# Swapping side chains on a minibinder against a Burkholderiaceae DNA helicase

The target was a DNA helicase from Burkholderiaceae, and the sequence used may cover just one domain of it.

Target sequence: MSQLPEYEVVCLDKGNPDLFYESRSMSTLAGQLAQVIQTEGPVSQAVVFKRVTRAWGLSRVGIRIEAHLSALVPRNFARTNDVGTTFYWPEHANPSTWEGVRVPGIDTEARRSIDEIALEELGNAAVYILAQHGGTSRDGLAKAVCRLLGVTRTTAEAGARISQALTHGRVPSVAVVVDGSVHLRK

The site was a patch of loop and helix, and the binder facing it was a 65-residue minibinder.

Starting binder: HESEEEIKKKIRDLDDALQGLREVYENTFGPRIKEGTLTEEDTIMFRKAYIDVQESYIDLQKALQ

Predicted complex (target, then binder):
């Protein structure tokens, strides 16, 4: 029985906070941004910046840090925009064809909120569940996706985001909604 | 002090927020007010920088209690 991979949180070397804005640190910061994207991608910009910022002894990503790190993200990573939220994709990952689904391991620090998971991954999780259990209601599917991915709150906002994922990317070509139930296409 | 390292982090966060607000004012908001060229985007950026200072200060207050 195949198992889904676990979401892994990157381990970054610590930086000196006094040097964070210095030009001599720019290549190190760019490398760390790349490390987060390659390890955790598809991953939101907020998460990428949080990981790097914390490695340098700062805990809050404000407008100054955001501007500094935005300028340093290497350009070789694909980007998708999810209603104003940028997601970065590992090198050579194609957002339109990527089929990955990552689950939480036993490490609670690897738990993601619904907004930290790309629409493409949410959609892939929905497809996976439909393949395992057959057709289900929208509400049942949303709860199953949250359970699979370790999202502890199936709020109205989480349900809405999962519903959005069902109409996004590759999902409409493999799944259909009929009378409030979601099914894989034959 | 058990939370001494945490207090130092909060002080650094506040210092960074203050520098961010200063930069936004000096580089954009102040000059554009004087020139009459201020945009809605400039106002939003200034407000965001100001909120960063407020939230960082609140976080520091909590850590000192």
């Amino acid at each position: 029985m195949s198992q889904l991979p676990e979401y892994e949180v990157v381990c970054l070397d610590k930086g000196n906070p006094d040097l964070f804005y210095e030009s001599r640190s720019m290549s190190t910061l760019a490398g760390q941004l790349a490390q987060v994207i390659q390890t955790e991608g598809p991953v939101s910009q907020a998460v990428v910046f949080k990981r790097v910022t914390r490695a340098w002894g700062l805990s809050r990503v404000g407008i100054r840090i955001e501007a500094h790190l935005s300028a340093l993200v290497p350009r070789n990573f694909a980007r998708t925009n999810d209603v104003g939220t940028t997601f970065y994709w590992p090198e050579h990952a194609n957002p339109s064809t990527w089929e990955g689904v990552r689950v939480p391991g036993i490490d609670t620090e690897a738990r993601r909120s619904i907004d930290e998971i790309a629409l493409e991954e949410l959609g892939n999780a929905a497809v996976y569940i439909l393949a395992q259990h057959g057709g289900t209601s929208r509400d049942g599917l949303a709860k199953a996706v949250c359970r699979l991915l370790g999202v502890t709150r199936t709020t109205a906002e989480a349900g809405a985001r999962i519903s959005q994922a069902l109409t996004h990317g590759r999902v409409p070509s493999v799944a259909v909604v009929v009378d409030g139930s979601v099914h894989l296409r034959k | 002090h058990e939370s001494e390292e945490e207090i130092k982090k909060k002080i650094r966060d506040l210092d960074d927020a203050l520098q961010g607000l200063r930069e936004v004012y000096e580089n954009t908001f102040g000059p554009r007010i004087k020139e009459g060229t201020l945009t809605e985007e400039d106002t939003i950026m200034f407000r965001k920088a100001y909120i960063d200072v407020q939230e960082s200060y609140i976080d520091l207050q909590k850590a000192l209690q």

On the target, the site took in loop residues Y21, G57, L58, S59, R60 and G62, plus helical residues P17, I63, R64 and I65. That put positive charges, hydrophobic side chains and hydrogen-bonding groups close together, and the binder met them with its first and second helices.

All the structures and outcomes here were computed from models of the interface, not measured. Each step made one swap in the working design, meaning the best binder up to that point, and was judged against it.

## Step 1: E23S

Binder E23, on helix 1, formed a salt bridge with target R64 and was swapped for serine. The model output for E23S was impaired binding to the target, so the glutamate stayed.

S23 had no consistent contact with the target. Serine is short and uncharged, so it probably could neither reach the arginine nor offer it an opposite charge.

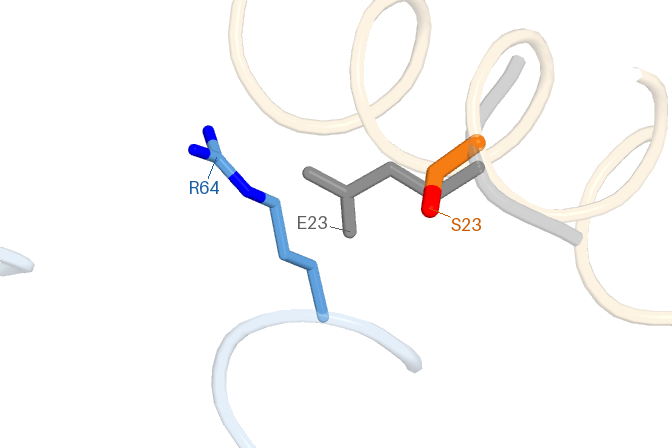
E23S beside target R64, with the old side chain in gray, the new one in orange and the target's residues in blue. Only one of the repeated predictions is pictured each time, with dashes for its possible hydrogen bonds; the discussion ignores those that don't recur across predictions.

## Step 2: K48T

On binder helix 2, K48 only grazed target I63 before being changed to threonine. According to the structural model, K48T decreased binding, and the swap was dropped.

T48 grazed I63 too, while elsewhere binder R12 stopped packing against target L58. That loss may reflect a small shift in how the binder sat, but the contacts at position 48 itself didn't explain the result.

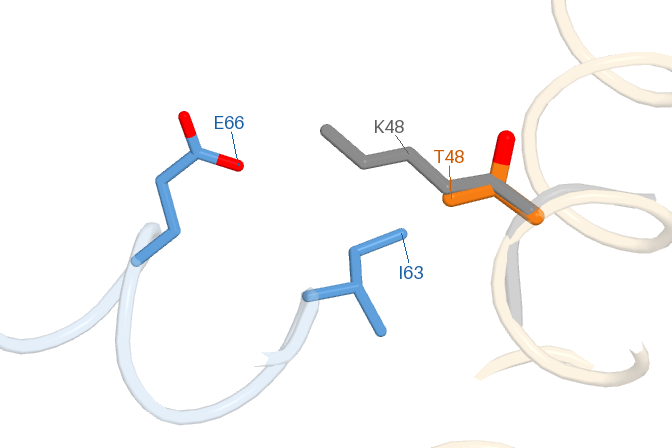
K48T with target I63 and E66.

## Step 3: E23W

This swap put tryptophan in place of binder E23, the salt-bridge partner of target R64. Within the binder, the E23W change decreased predicted affinity, so the starting sequence remained the working design.

W23 found no lasting partner on the target. Binder R12 also lost its packing against target L58, and binder D52 lost its salt bridge to target R60. With both a small and a large neutral residue falling short, the missing negative charge looked like the common cause.

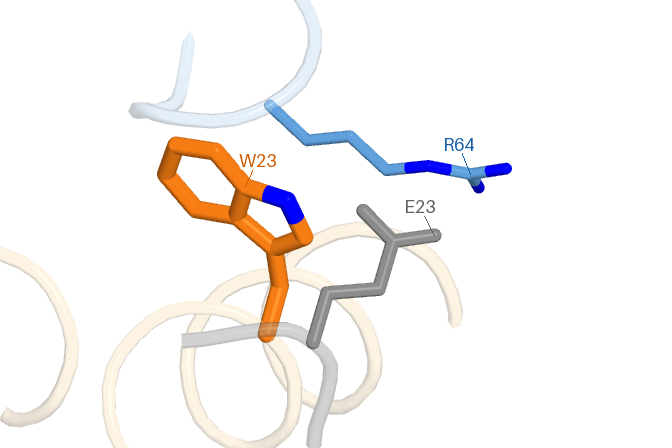
E23W next to target R64.

## Step 4: M45L

Binder M45, on helix 2, made only glancing contact with target I63 and was replaced by leucine. If I had to sum up the prediction for M45L in a word, it'd be better. L45 went into the working design.

Leucine touched I63 just as lightly, so the contacts didn't account for the gain. One possibility is that leucine, which suits helices and is less flexible than methionine, steadied this part of the binder.

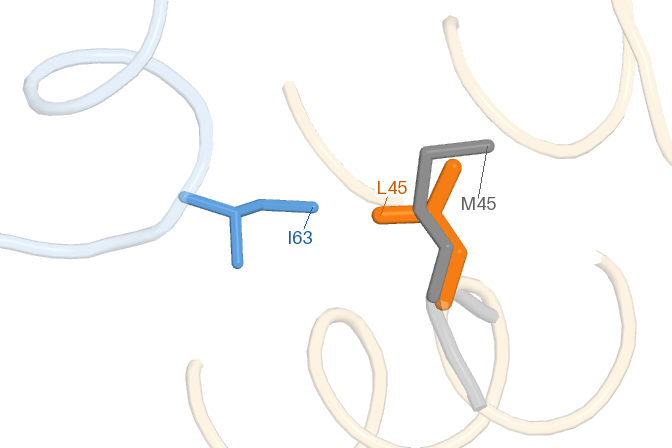
M45L alongside target I63.

## Step 5: L45Y

The new binder L45, still just brushing target I63, was changed to tyrosine. With L45Y, the predicted affinity of the binder for the target rose, and Y45 was carried forward.

Y45 packed against I63, which neither methionine nor leucine had properly done. The likely reason is reach and shape: a tyrosine ring extends well out from the helix and offers a broad face for a hydrophobic side chain to rest on.

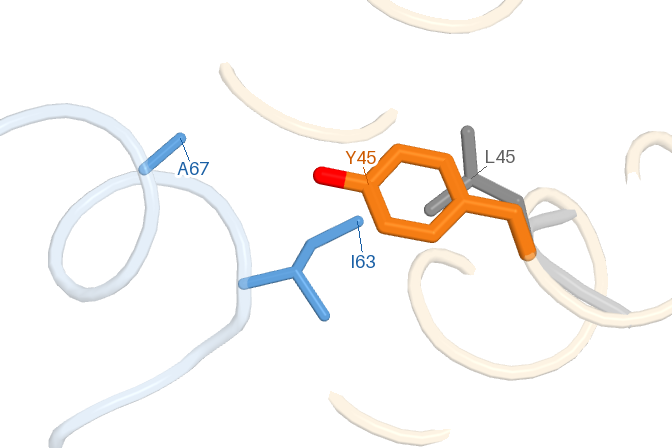
L45Y with target I63 and A67.

## Step 6: Y45I

Binder Y45, whose side chain lay against target I63, was swapped for isoleucine. The model reported impaired binding for Y45I, and the working design kept its tyrosine.

I45 made only marginal contact with I63. Being hydrophobic was apparently not enough here, since methionine, leucine and isoleucine all lacked the packing that the aromatic ring supplied.

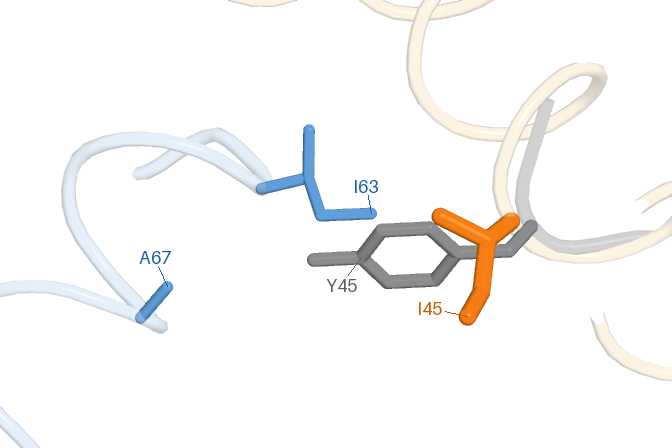
Y45I with target I63 and A67.

## Step 7: D16A

Binder D16, on helix 1, hydrogen-bonded to target Y21, packed against target Y21 and I65, and formed a salt bridge with target R64. It was changed to alanine. According to the structural model, D16A decreased binding sharply, so D16 stayed.

The variant could not be placed on the target with confidence, leaving no new contacts to read. Alanine has no carboxylate, so it presumably gave up the hydrogen bond and the charge pairing together.

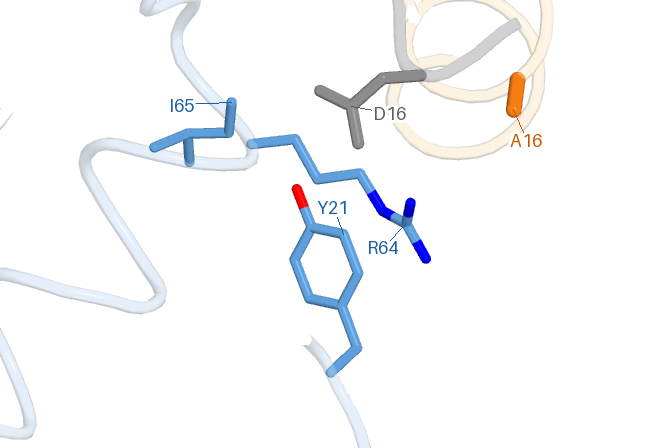
D16A laid onto the working design's pose, with target Y21, R64 and I65.

## Step 8: G20E

Binder G20, on helix 1, lay in faint contact with target R64 and was swapped for glutamate. The G20E change greatly decreased the binder's predicted affinity and was not kept.

No reliable bound arrangement emerged. An acid near an arginine sounds attractive, but position 20 sat between binder D16 and E23, both already paired with target R64. My guess is that glycine left room for the arginine and glutamate crowded it.

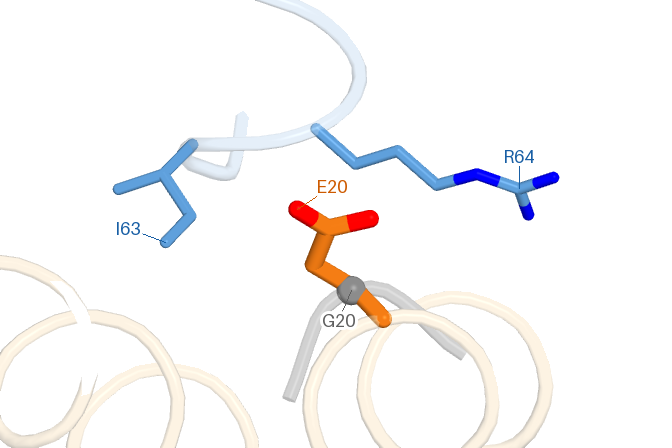
G20E near target I63 and R64.

## Step 9: K9T

Binder K9, on helix 1, skimmed target G57 and S59 before being replaced by threonine. In a word, the computed verdict on K9T was better, and T9 joined Y45 in the working design.

T9 packed against target L58, and neighbouring binder K10 gained a hydrogen bond to target S59. A compact side chain with a methyl group probably fitted this loop better than a long, charged one. Both contacts arrived together, so either could have driven the gain.

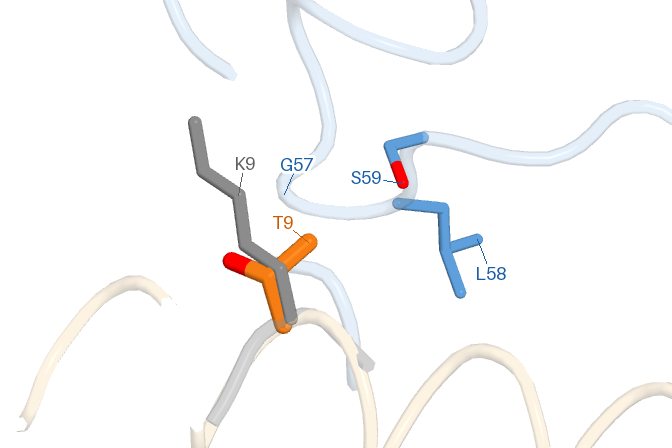
K9T with target G57, L58 and S59.

## Step 10: A49V

Binder A49, on helix 2, rested against target I63 and was changed to valine. With A49V, the modelled affinity fell steeply, and alanine was retained.

The model couldn't settle on a trustworthy complex. Alanine was already in contact with I63, so there may have been no space for valine's extra methyl groups. Valine's lower preference for helices could have added to the cost.

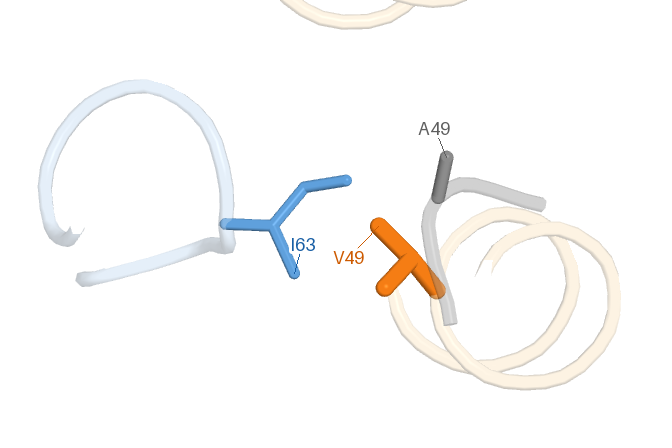
A49V laid onto the working design's pose, with target I63.

## Step 11: D52Q

Binder D52, on helix 2, packed against target R60 and G62, formed a salt bridge with that arginine, and hydrogen-bonded to the backbone of target I63. Glutamine took its place. The model output for D52Q was severely impaired binding, so D52 stayed.

The variant's position on the target was uncertain. Glutamine can still hydrogen-bond, but it is neutral and one carbon longer, so it likely lost the salt bridge and fitted the backbone contact poorly. This swap couldn't separate charge from length.

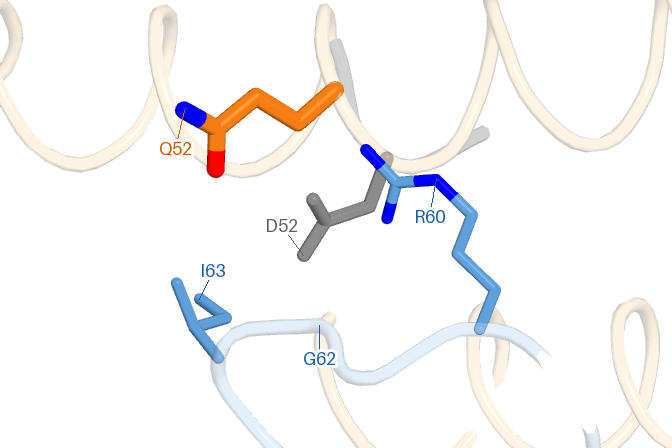
D52Q laid onto the working design's pose, with target R60, G62 and I63.

## Step 12: E23K

Binder E23, which by now packed against target R64 as well as pairing with its charge, was swapped for lysine. According to the structural model, E23K decreased binding by a wide margin, and it was discarded.

There was no dependable complex to inspect. Reversing the charge probably turned an attraction to R64 into a repulsion.

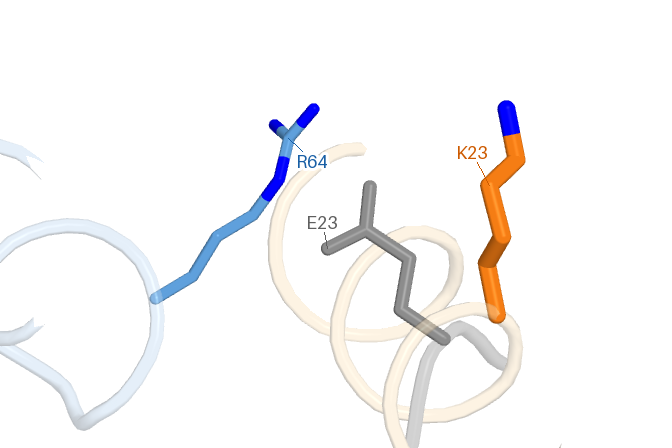
E23K laid onto the working design's pose, with target R64.

## Step 13: Q19L

Binder Q19, on helix 1, lay against target R64 and was changed to leucine. Within the binder, the Q19L change cut predicted affinity heavily, so the glutamine remained.

The model gave no convincing placement for this variant. The packing contact alone didn't explain so large a drop, though a polar amide may suit the charged surroundings of R64 better than a branched hydrocarbon.

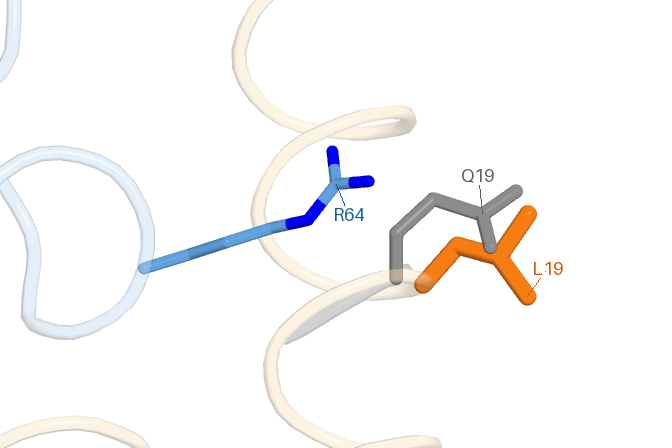
Q19L laid onto the working design's pose, with target R64.

## Step 14: E55I

Binder E55, on helix 2, packed against target R60 and formed a salt bridge with it. It was swapped for isoleucine. If I had to sum up the prediction for E55I in a word, it'd be neutral. The two came out about level, and the working design kept E55.

I55 still packed against R60, without the salt bridge. Binder D52 also paired with that arginine, which may have made the charge at position 55 dispensable.

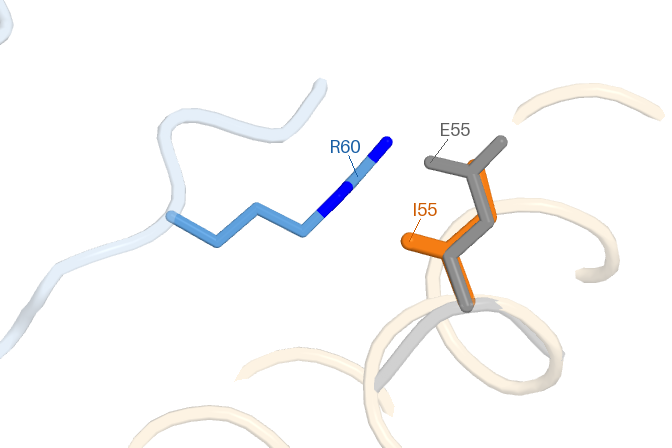
E55I beside target R60.

## Step 15: V24F

Binder V24, on helix 1, only just reached target I63 and was replaced by phenylalanine. With V24F, the binder's expected affinity fell, so valine stayed.

F24 made no stable contact with the target, and binder E23 lost its packing against target R64. The ring seems to have disturbed its neighbour without finding a surface of its own.

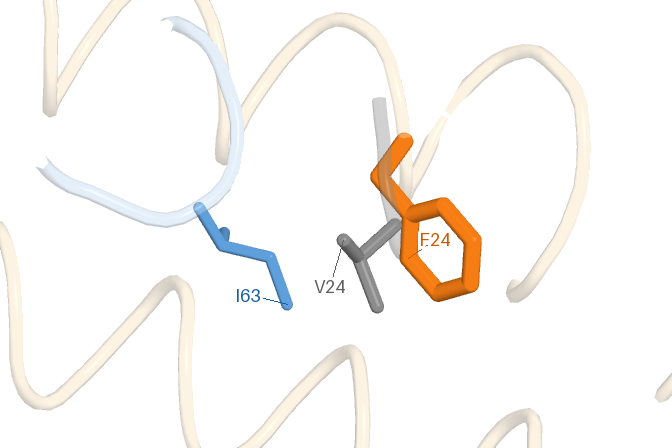
V24F near target I63.

## Step 16: G20N

Asparagine went in for binder G20, which had been in light contact with target R64. The model output for G20N was strongly impaired binding, and glycine was kept.

N20 packed against R64, and binder Q19 gained a hydrogen bond to the same arginine. However, binder D16, E23 and A49 lost their packing against target I65, R64 and I63, respectively. As with glutamate, crowding was a plausible cause: a side chain here may have made local contacts while wedging the surrounding interface apart.

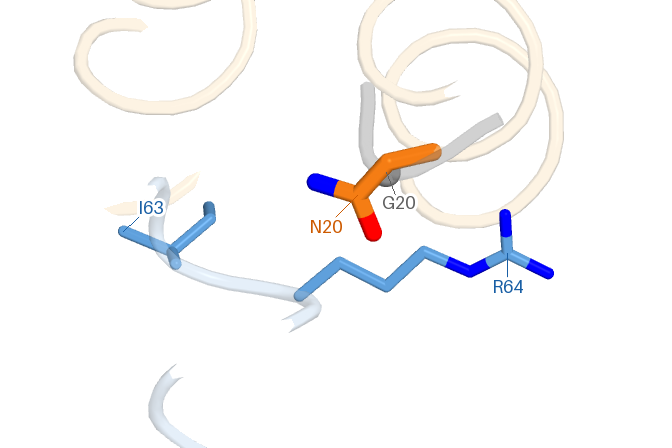
G20N with target I63 and R64.

## Step 17: E23R

Binder E23, packed against target R64 and salt-bridged to it, was changed to arginine. According to the structural model, E23R decreased binding drastically, leaving the working design unchanged.

The variant had no well-defined position on the target. Like lysine, arginine probably repelled R64. Neutral replacements at position 23 were predicted to hurt and positive ones to hurt far more, which pointed to charge as the main requirement.

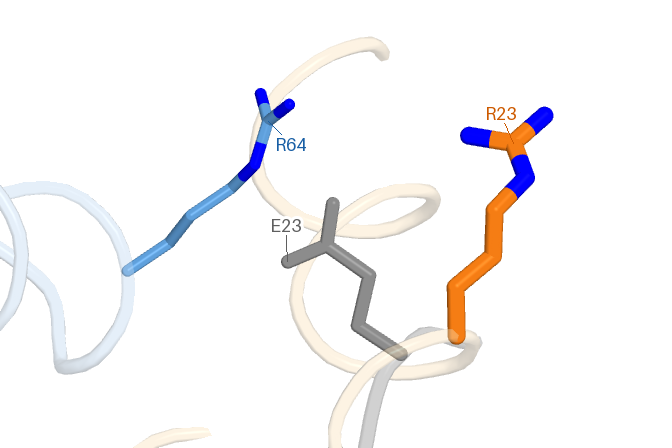
E23R laid onto the working design's pose, with target R64.

## The resulting design

The best design overall carried K9T and M45Y, the latter reached by way of leucine. It was predicted to bind far better than the start, and its interface was modelled with confidence.

Final binder: HESEEEIKTKIRDLDDALQGLREVYENTFGPRIKEGTLTEEDTIYFRKAYIDVQESYIDLQKALQ

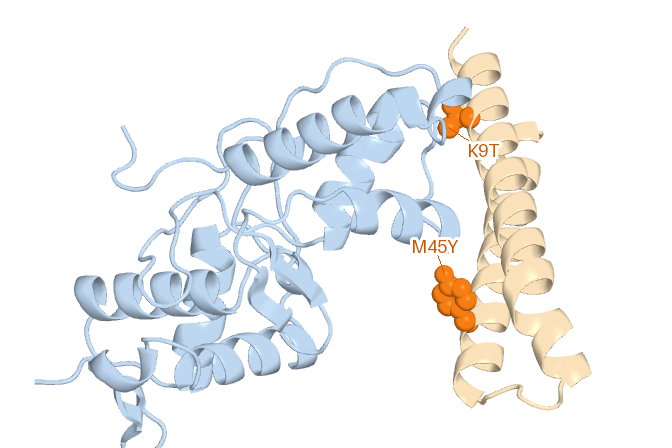
The whole final complex, with the target in pale blue, the binder in pale orange and the side chains that differ from the start as orange spheres.

## What this target wanted from a binder

Above all, the predictions favored acidic side chains facing the target's arginines: binder D16 and E23 at target R64, and binder D52 at target R60. The aspartates also made hydrogen bonds, D16 to target Y21 and D52 to the backbone of target I63. Binder position 55 was more forgiving, with isoleucine doing about as well as glutamate.

Around those charges, the models preferred a close fit. At target I63, that meant tyrosine at binder position 45, a small alanine at 49 and lysine over threonine at 48. Beside target R64, it meant polar glutamine at binder position 19 and glycine at 20. Along the target loop from G57 to R60, threonine was favored over lysine at binder position 9. Binder K10, R12 and D13 hydrogen-bonded to that loop too, although they were never swapped.

The predictions argued against removing the acids at binder positions 16, 23 and 52, and especially against a positive charge at 23. They also disfavored leucine at 19 and added bulk at 20, 24 or 49.